Designing a minibinder against a bacterial GIY-YIG domain

The target was a bacterial GIY-YIG domain-containing protein, named for a fold common among nucleases.

Target sequence: MSWFVYIVECCDETLYCGITCDIARRLNEHNGTLSGGAKYTASRRPVRLVASAEVESRAEAARIEARIKKLPKRKKLNFIASLKQI

The starting binder was a helical protein of 83 residues: NEENLSPEELLEKMRRTFASMRRRMRRRGARGDLFRRLDEDEAEGARRLERLIAEGAPVEEVRAAAQEAYYQMADVEIAVVNQ

The two are predicted to dock like this:
């Protein structure tokens, strides 16, 4: 099972970082075409995907998500982009 | 939200959503094959919704068909981000 860390941009240009095993389903949840989104993104729809990275496990995805959440906005995208290099 | 939309409103929202995605893809310089995929997905989704609406299908079926189209659009969006 593949795990992903992703970042979406909300309509107010703020960023939301999350983890999922299915980015397509999660995007639809955030935008309200499926139930199960997040309160933050629901009040800031539409959201769009701006970055994602596949990671080895759910535990690693959670660690990376926590790291990204502590970064200032401008550094979040650079950090997740660096994860795509082996 | 989509629970309260009529079948015709669901189709209109689907078309607006695809148009918005197309605009974002232009700004990102998406490859031409990804635009073709998006256009094909929109056309297939629109045909399905139009058929269901013409048949008087329950709104739940129209909503499910729109959700399939959104799933296909999200796959294009992922491909654009990762190109």
């Amino acid at each position: 099972m593949s795990w992903f860390v992703y970042i979406v941009e909300c309509c107010d240009e703020t960023l939301y970082c999350g983890i999922t095993c299915d980015i397509a389903r999660r995007l639809n949840e955030h935008n309200g075409t499926l139930s199960g989104g997040a309160k933050y993104t629901a009040s800031r729809r539409p959201v769009r995907l701006v970055a994602s990275a596949e990671v080895e496990s759910r535990a690693e995805a959670a660690r990376i998500e926590a790291r990204i959440k502590k970064l200032p906005k401008r550094k979040k995208l650079n950090f997740i982009a660096s994860l795509k290099q082996i | 939200n989509e629970e309260n939309l009529s079948p015709e409103e669901l189709l209109e929202k689907m078309r607006r959503t695809f148009a918005s995605m197309r605009r974002r893809m232009r700004r990102r310089g998406a490859r031409g094959d990804l635009f073709r995929r998006l256009d094909e997905d929109e056309a297939e989704g629109a045909r399905r919704l139009e058929r269901l609406i013409a048949e008087g299908a329950p709104v739940e079926e129209v909503r499910a068909a729109a959700q399939e189209a959104y799933y296909q659009m999200a796959d294009v969006e992922i491909a654009v981000v990762n190109q």

The site on the target comprised a helix running from Ile23 to Asn28, Asp22 just before it, a loop at Gly32 to Leu34, a strand from Arg48 to Ser52, and Lys84. Every structure and outcome here was computed, with binding judged from how well the modelled interfaces scored, and nothing was measured.

The first step was Q67K, in the binder's third helix, where Gln67 lay against the target's Thr33 and Leu34. The modelled interaction got much weaker, and the starting design remained the current lead. The variant could not be placed confidently on the target, perhaps because a long, charged side chain suited this uncharged loop poorly.

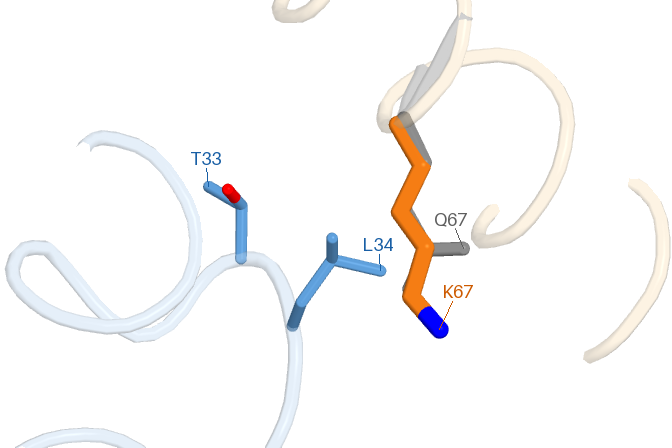
Q67K laid onto the earlier pose near target Thr33 and Leu34, with the old side chain gray, the new one orange and target residues blue. Dashes in these pictures mark polar contacts in a single prediction; a bond that most other predictions lack is treated as absent in the text.

Next came A74S, also in the third helix, where Ala74 touched the target's Ala24. This substitution was expected to help greatly and was carried forward. Ser74 kept that contact and added a hydrogen bond to the target's Asn28, suggesting that a hydroxyl could reach a polar partner without crowding the helices. Elsewhere, binder Arg24 gained a hydrogen bond to the backbone of target Leu49, and binder Arg28 no longer sat near the like charge of target Arg48.

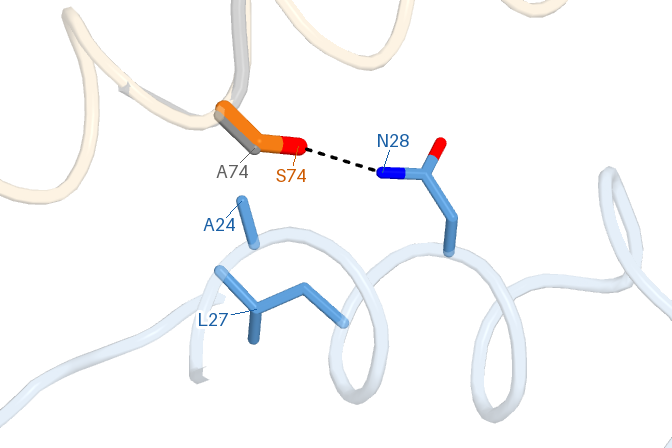
A74S beside target Ala24, Leu27 and Asn28.

Y70T replaced the binder's Tyr70, which rested on the target's Thr33. The result was far inferior by the score, with no reliable binding pose. Threonine probably could not span the gap that the aromatic ring had filled, and its branched side chain is also less comfortable in a helix.

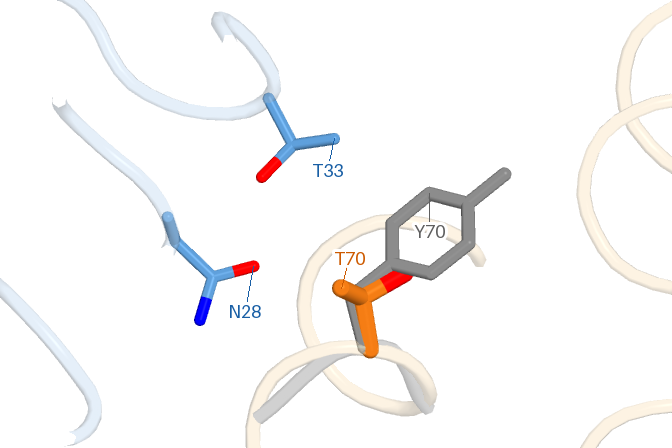
Y70T laid onto the earlier pose near target Asn28 and Thr33.

The following step combined R24E and Y70Q. Arg24, in the binder's first helix, lay along the target's Arg48 and bonded to its Leu49 backbone, while Tyr70 covered target Thr33. Together the substitutions were expected to reduce affinity sharply, and the model found no convincing arrangement. Losing the ring again was a plausible cause, but neither change could be blamed individually.

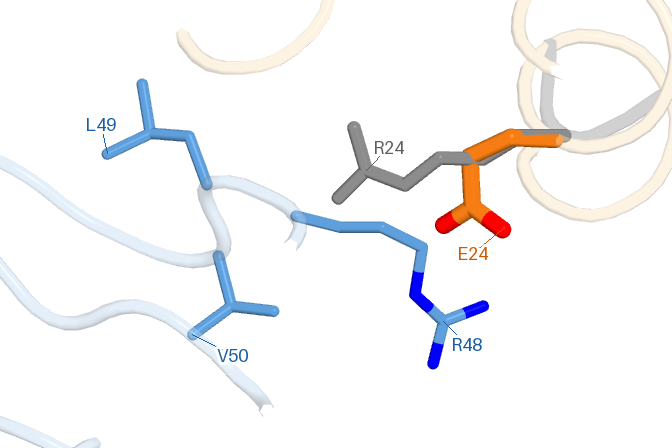
R24E, from the paired substitution, laid onto the earlier pose near target Arg48, Leu49 and Val50.

E2R altered the loop at the binder's N-terminus, where Glu2 only grazed the target's Thr33. It was expected to hurt badly, leaving the binder's position uncertain. So faint a contact did not explain the size of the effect, although positive charge may have been unwelcome near a target rich in arginine and lysine.

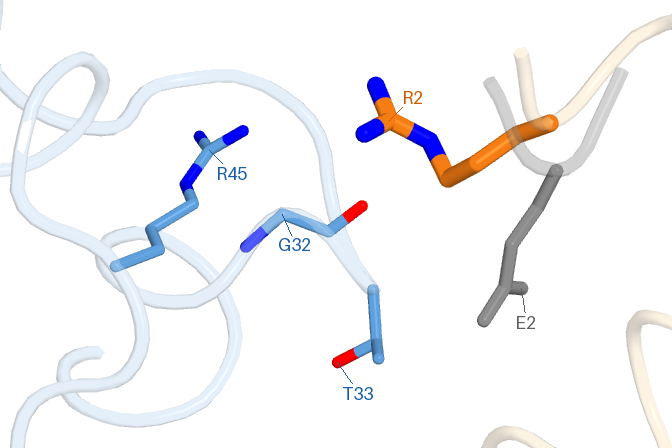
E2R laid onto the earlier pose near target Gly32, Thr33 and Arg45.

S74G removed the binder side chain that touched target Ala24 and hydrogen-bonded to Asn28. The modelled interaction weakened greatly, and no dependable pose emerged. Glycine offers neither serine's hydroxyl nor alanine's methyl group, and its flexibility may have loosened the helix.

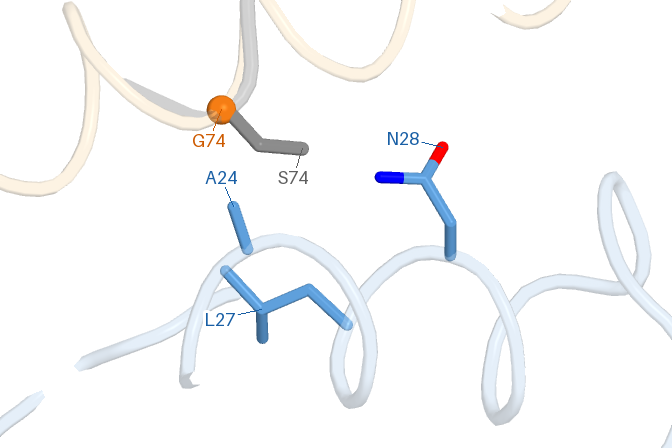
S74G laid onto the earlier pose near target Ala24, Leu27 and Asn28.

With R24G, the binder gave up the arginine that contacted target Arg48 and the Leu49 backbone. By the score, this variant was much inferior to the current lead, and its placement was unresolved. This particular lead may have depended on the arginine's reach to the target strand.

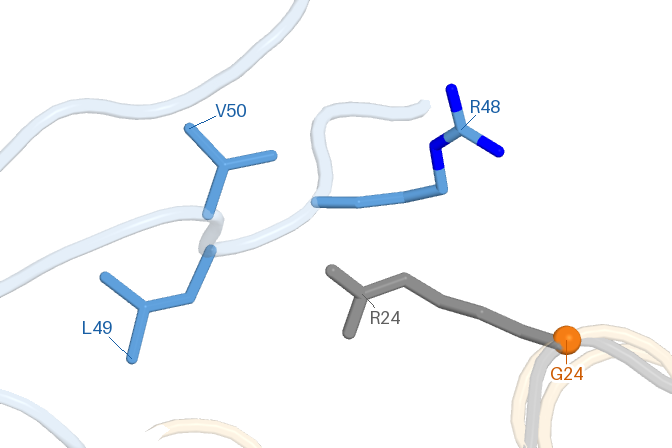
R24G laid onto the earlier pose near target Arg48, Leu49 and Val50.

R24L put a hydrophobic side chain in place of the same arginine, with its contacts to target Arg48 and Leu49. A large drop in affinity was expected, again without a trustworthy pose. Leucine favors helices but cannot hydrogen-bond through its side chain, so the missing bond seemed a likelier cause in this lead than flexibility alone.

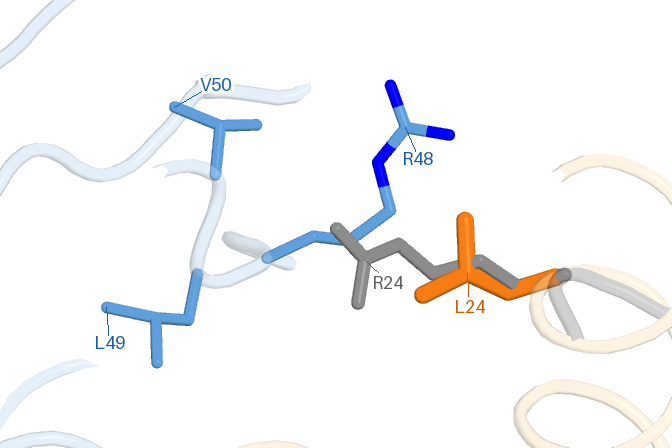
R24L laid onto the earlier pose near target Arg48, Leu49 and Val50.

Q67R returned to the binder's Gln67, which by now hydrogen-bonded to the backbone of target Thr33 as well as touching Thr33 and Leu34. The substitution was expected to hurt severely, and the complex could not be modelled with confidence. As with lysine, extra length and positive charge apparently fitted this loop less well than a neutral amide.

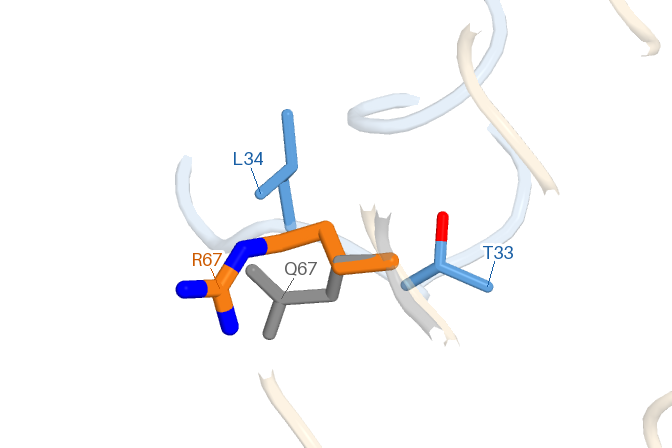
Q67R laid onto the earlier pose near target Thr33 and Leu34.

E77I changed Glu77 in the binder's third helix, a residue that leaned on target Leu49 and hydrogen-bonded to its backbone. The modelled interaction became far weaker, with no settled pose. Isoleucine might have packed against leucine, but it could not accept a hydrogen bond from the strand's backbone, which probably mattered more.

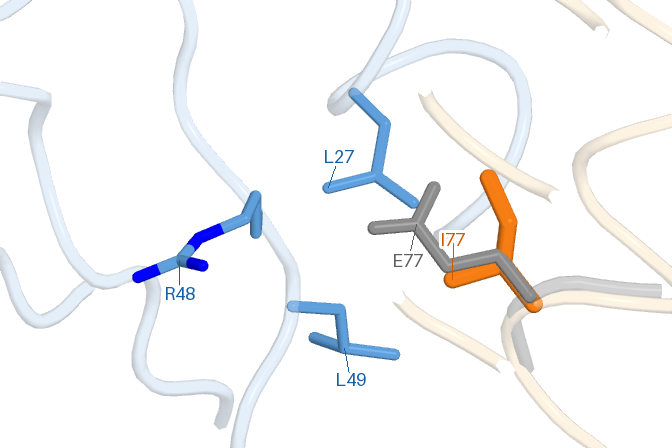
E77I laid onto the earlier pose near target Leu27, Arg48 and Leu49.

S74E introduced a longer, charged residue where the binder's serine met target Ala24 and Asn28. It was expected to reduce affinity greatly and gave no credible docked structure. There was probably too little room between the helices, and burying a carboxylate would have been costly.

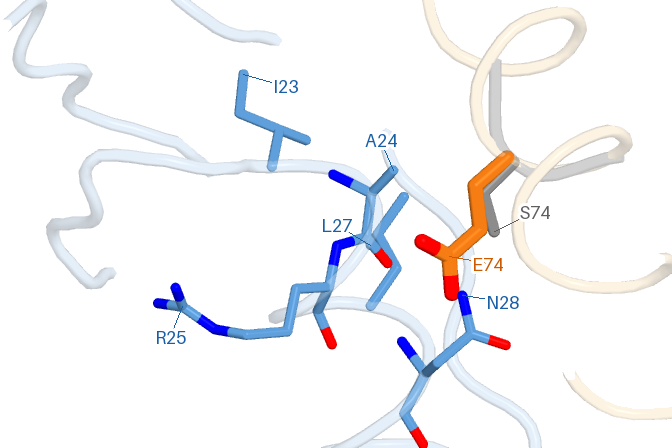
S74E laid onto the earlier pose near target Ile23, Ala24, Arg25, Leu27 and Asn28.

E2L revisited the binder's Glu2 and its glancing contact with target Thr33. The modelled interaction got stronger, and this variant became the current lead. Leu2 settled against Thr33, plausibly because a nonpolar side chain suited the threonine's methyl group better than either charged residue had. Binder Tyr71 also gained packing against target Asp22. The hydrogen bond to the target's Leu49 backbone passed from binder Arg24 to Arg28, which was again close to target Arg48.

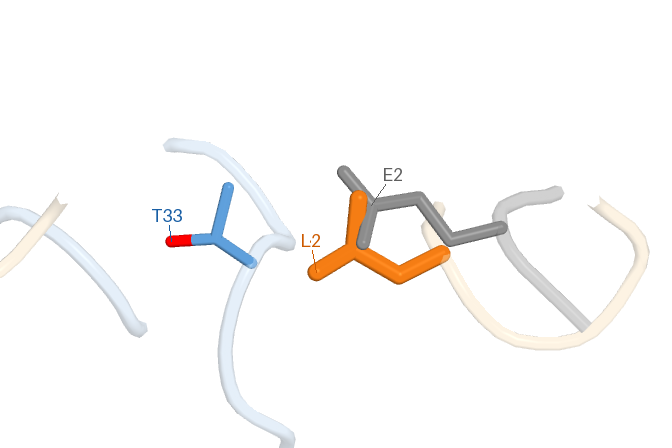
E2L beside target Thr33.

S74Q offered a neutral amide in place of the binder's serine at target Ala24 and Asn28. This proved far inferior by the score. Since glutamine carries no charge and still fared poorly, size seemed the best common explanation for it and glutamate, with serine small enough to fit.

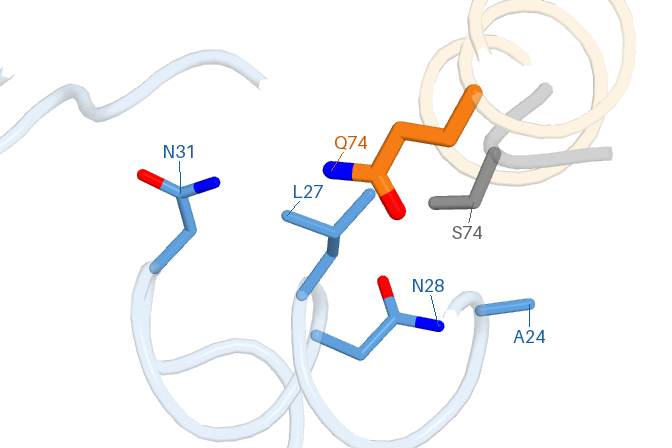
S74Q beside target Ala24, Leu27, Asn28 and Asn31.

N1F changed the binder's first residue, Asn1, which just brushed target Gly32. It was expected to hurt considerably, even though Phe1 lay against target Gly32 and Thr33. Binder Tyr71 lost its packing on target Asp22, and the bond to the target's Leu49 backbone reverted from binder Arg28 to Arg24. The ring may have nudged the whole binder, but these shifts did not clearly account for so large a loss.

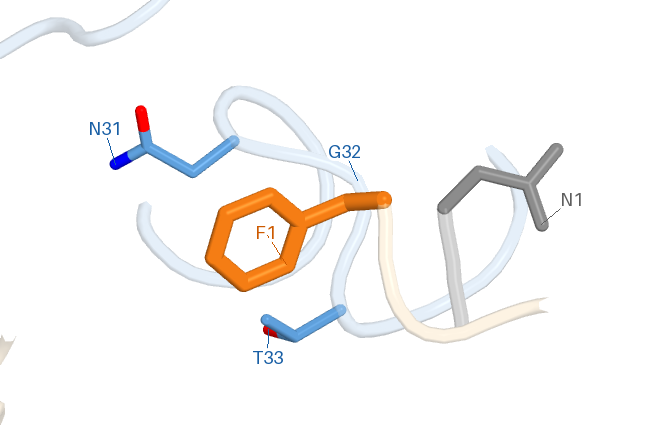
N1F beside target Asn31, Gly32 and Thr33.

Another step paired D41A with D75L. Asp41, in the binder's second helix, had no lasting contact with the target, while Asp75, in the third, scarcely reached target Ala24. The pair was expected to enhance affinity greatly, and both were kept in the current lead. Leu75 packed against target Ala24, Ala41 stayed off the interface, and binder Arg28 lost its backbone hydrogen bond. Covering a methyl group with leucine instead of a carboxylate was an attractive explanation, but alanine might also have stabilized the binder's helix, and the two effects were not separated.

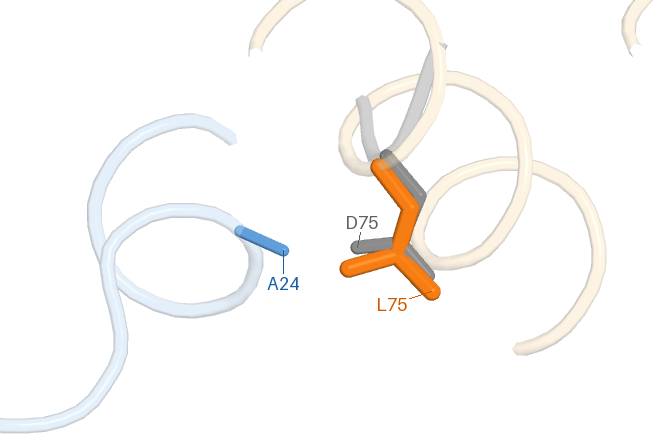
D75L, from the paired substitution, beside target Ala24.

R24W was made when the binder's Arg24 lay against target Arg48 without bonding to Leu49. The modelled interaction was essentially unchanged, so the current lead stood. Trp24 also rested on target Arg48, binder Ser20 hydrogen-bonded to it, and binder Met21 packed against it, while binder Arg28 was no longer close to it. Aromatic rings often pair well with arginine, yet these contacts brought no net gain.

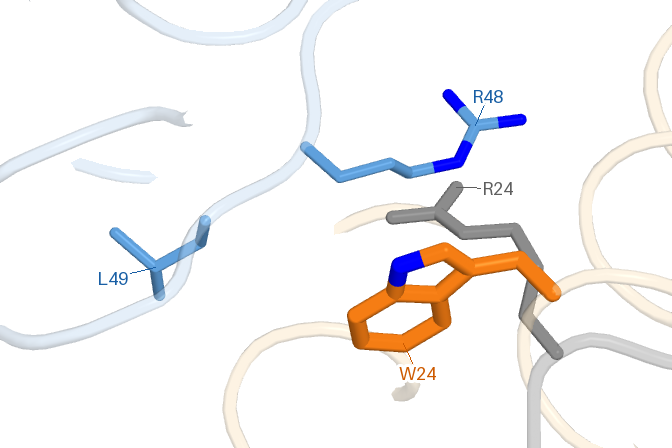
R24W beside target Arg48 and Leu49.

R24E was then tried alone, replacing the same binder arginine alongside target Arg48. It was expected to make little difference and was not kept. Glu24 packed against Arg48, the binder's Ser20 and Met21 contacts appeared again, and binder Arg28 traded its proximity to Arg48 for a bond to the target's Leu49 backbone. Position 24 perhaps tolerated change now because its backbone bond was already gone and the rest of the interface was firmer. The earlier pairing with Y70Q had used a different lead, so this did not settle its cause.

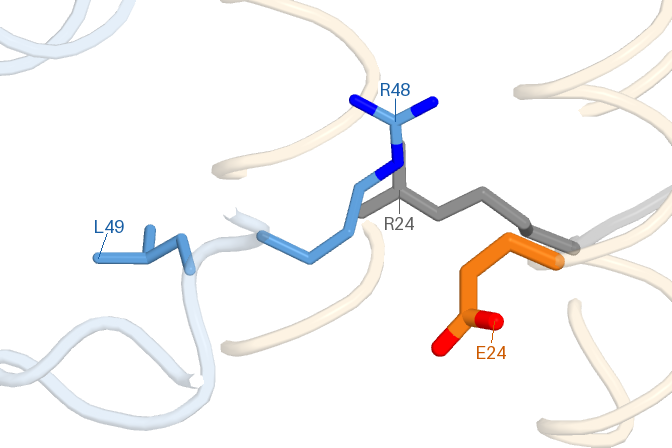
R24E beside target Arg48 and Leu49.

The best design overall carried E2L, D41A, S74 from A74S, and D75L. It was far superior to the start by the score, and its interface was predicted with confidence.

Final sequence: NLENLSPEELLEKMRRTFASMRRRMRRRGARGDLFRRLDEAEAEGARRLERLIAEGAPVEEVRAAAQEAYYQMSLVEIAVVNQ

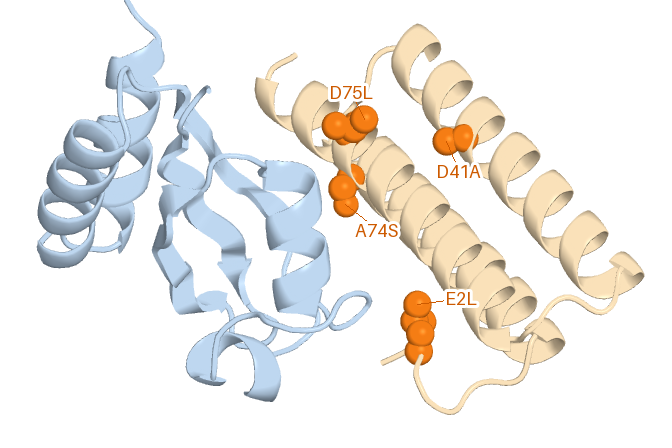
The final complex, with the target pale blue, the binder pale orange and side chains that differ from the start as orange spheres.

For this target, the predictions favored an interface carried by the binder's third helix. Position 74 needed a small side chain, best of all a serine bonding to target Asn28. Neutral Gln67 and aromatic Tyr70 suited the target's Thr33 loop, helped by a nonpolar Leu2, while Glu77 supplied an acceptor for the target's Leu49 backbone. Leu75 against target Ala24 was favored in combination with Ala41. The binder's Tyr71, Ile78, Val81 and Asn82 were never varied, but the model placed Tyr71 on target Asp22, Ala24 and Arg25, Ile78 on the hydrophobic patch of Ile23, Ala24 and Leu49, Val81 on Leu49, and Asn82 at Lys84.

The predictions disfavored positive charge at binder positions 2 and 67, glycine or larger residues such as glutamate and glutamine at 74, removal of the ring at 70, isoleucine at 77 and phenylalanine at 1. They favored keeping Arg24 where it bonded to the target strand, while in the final design tryptophan or glutamate served about equally well.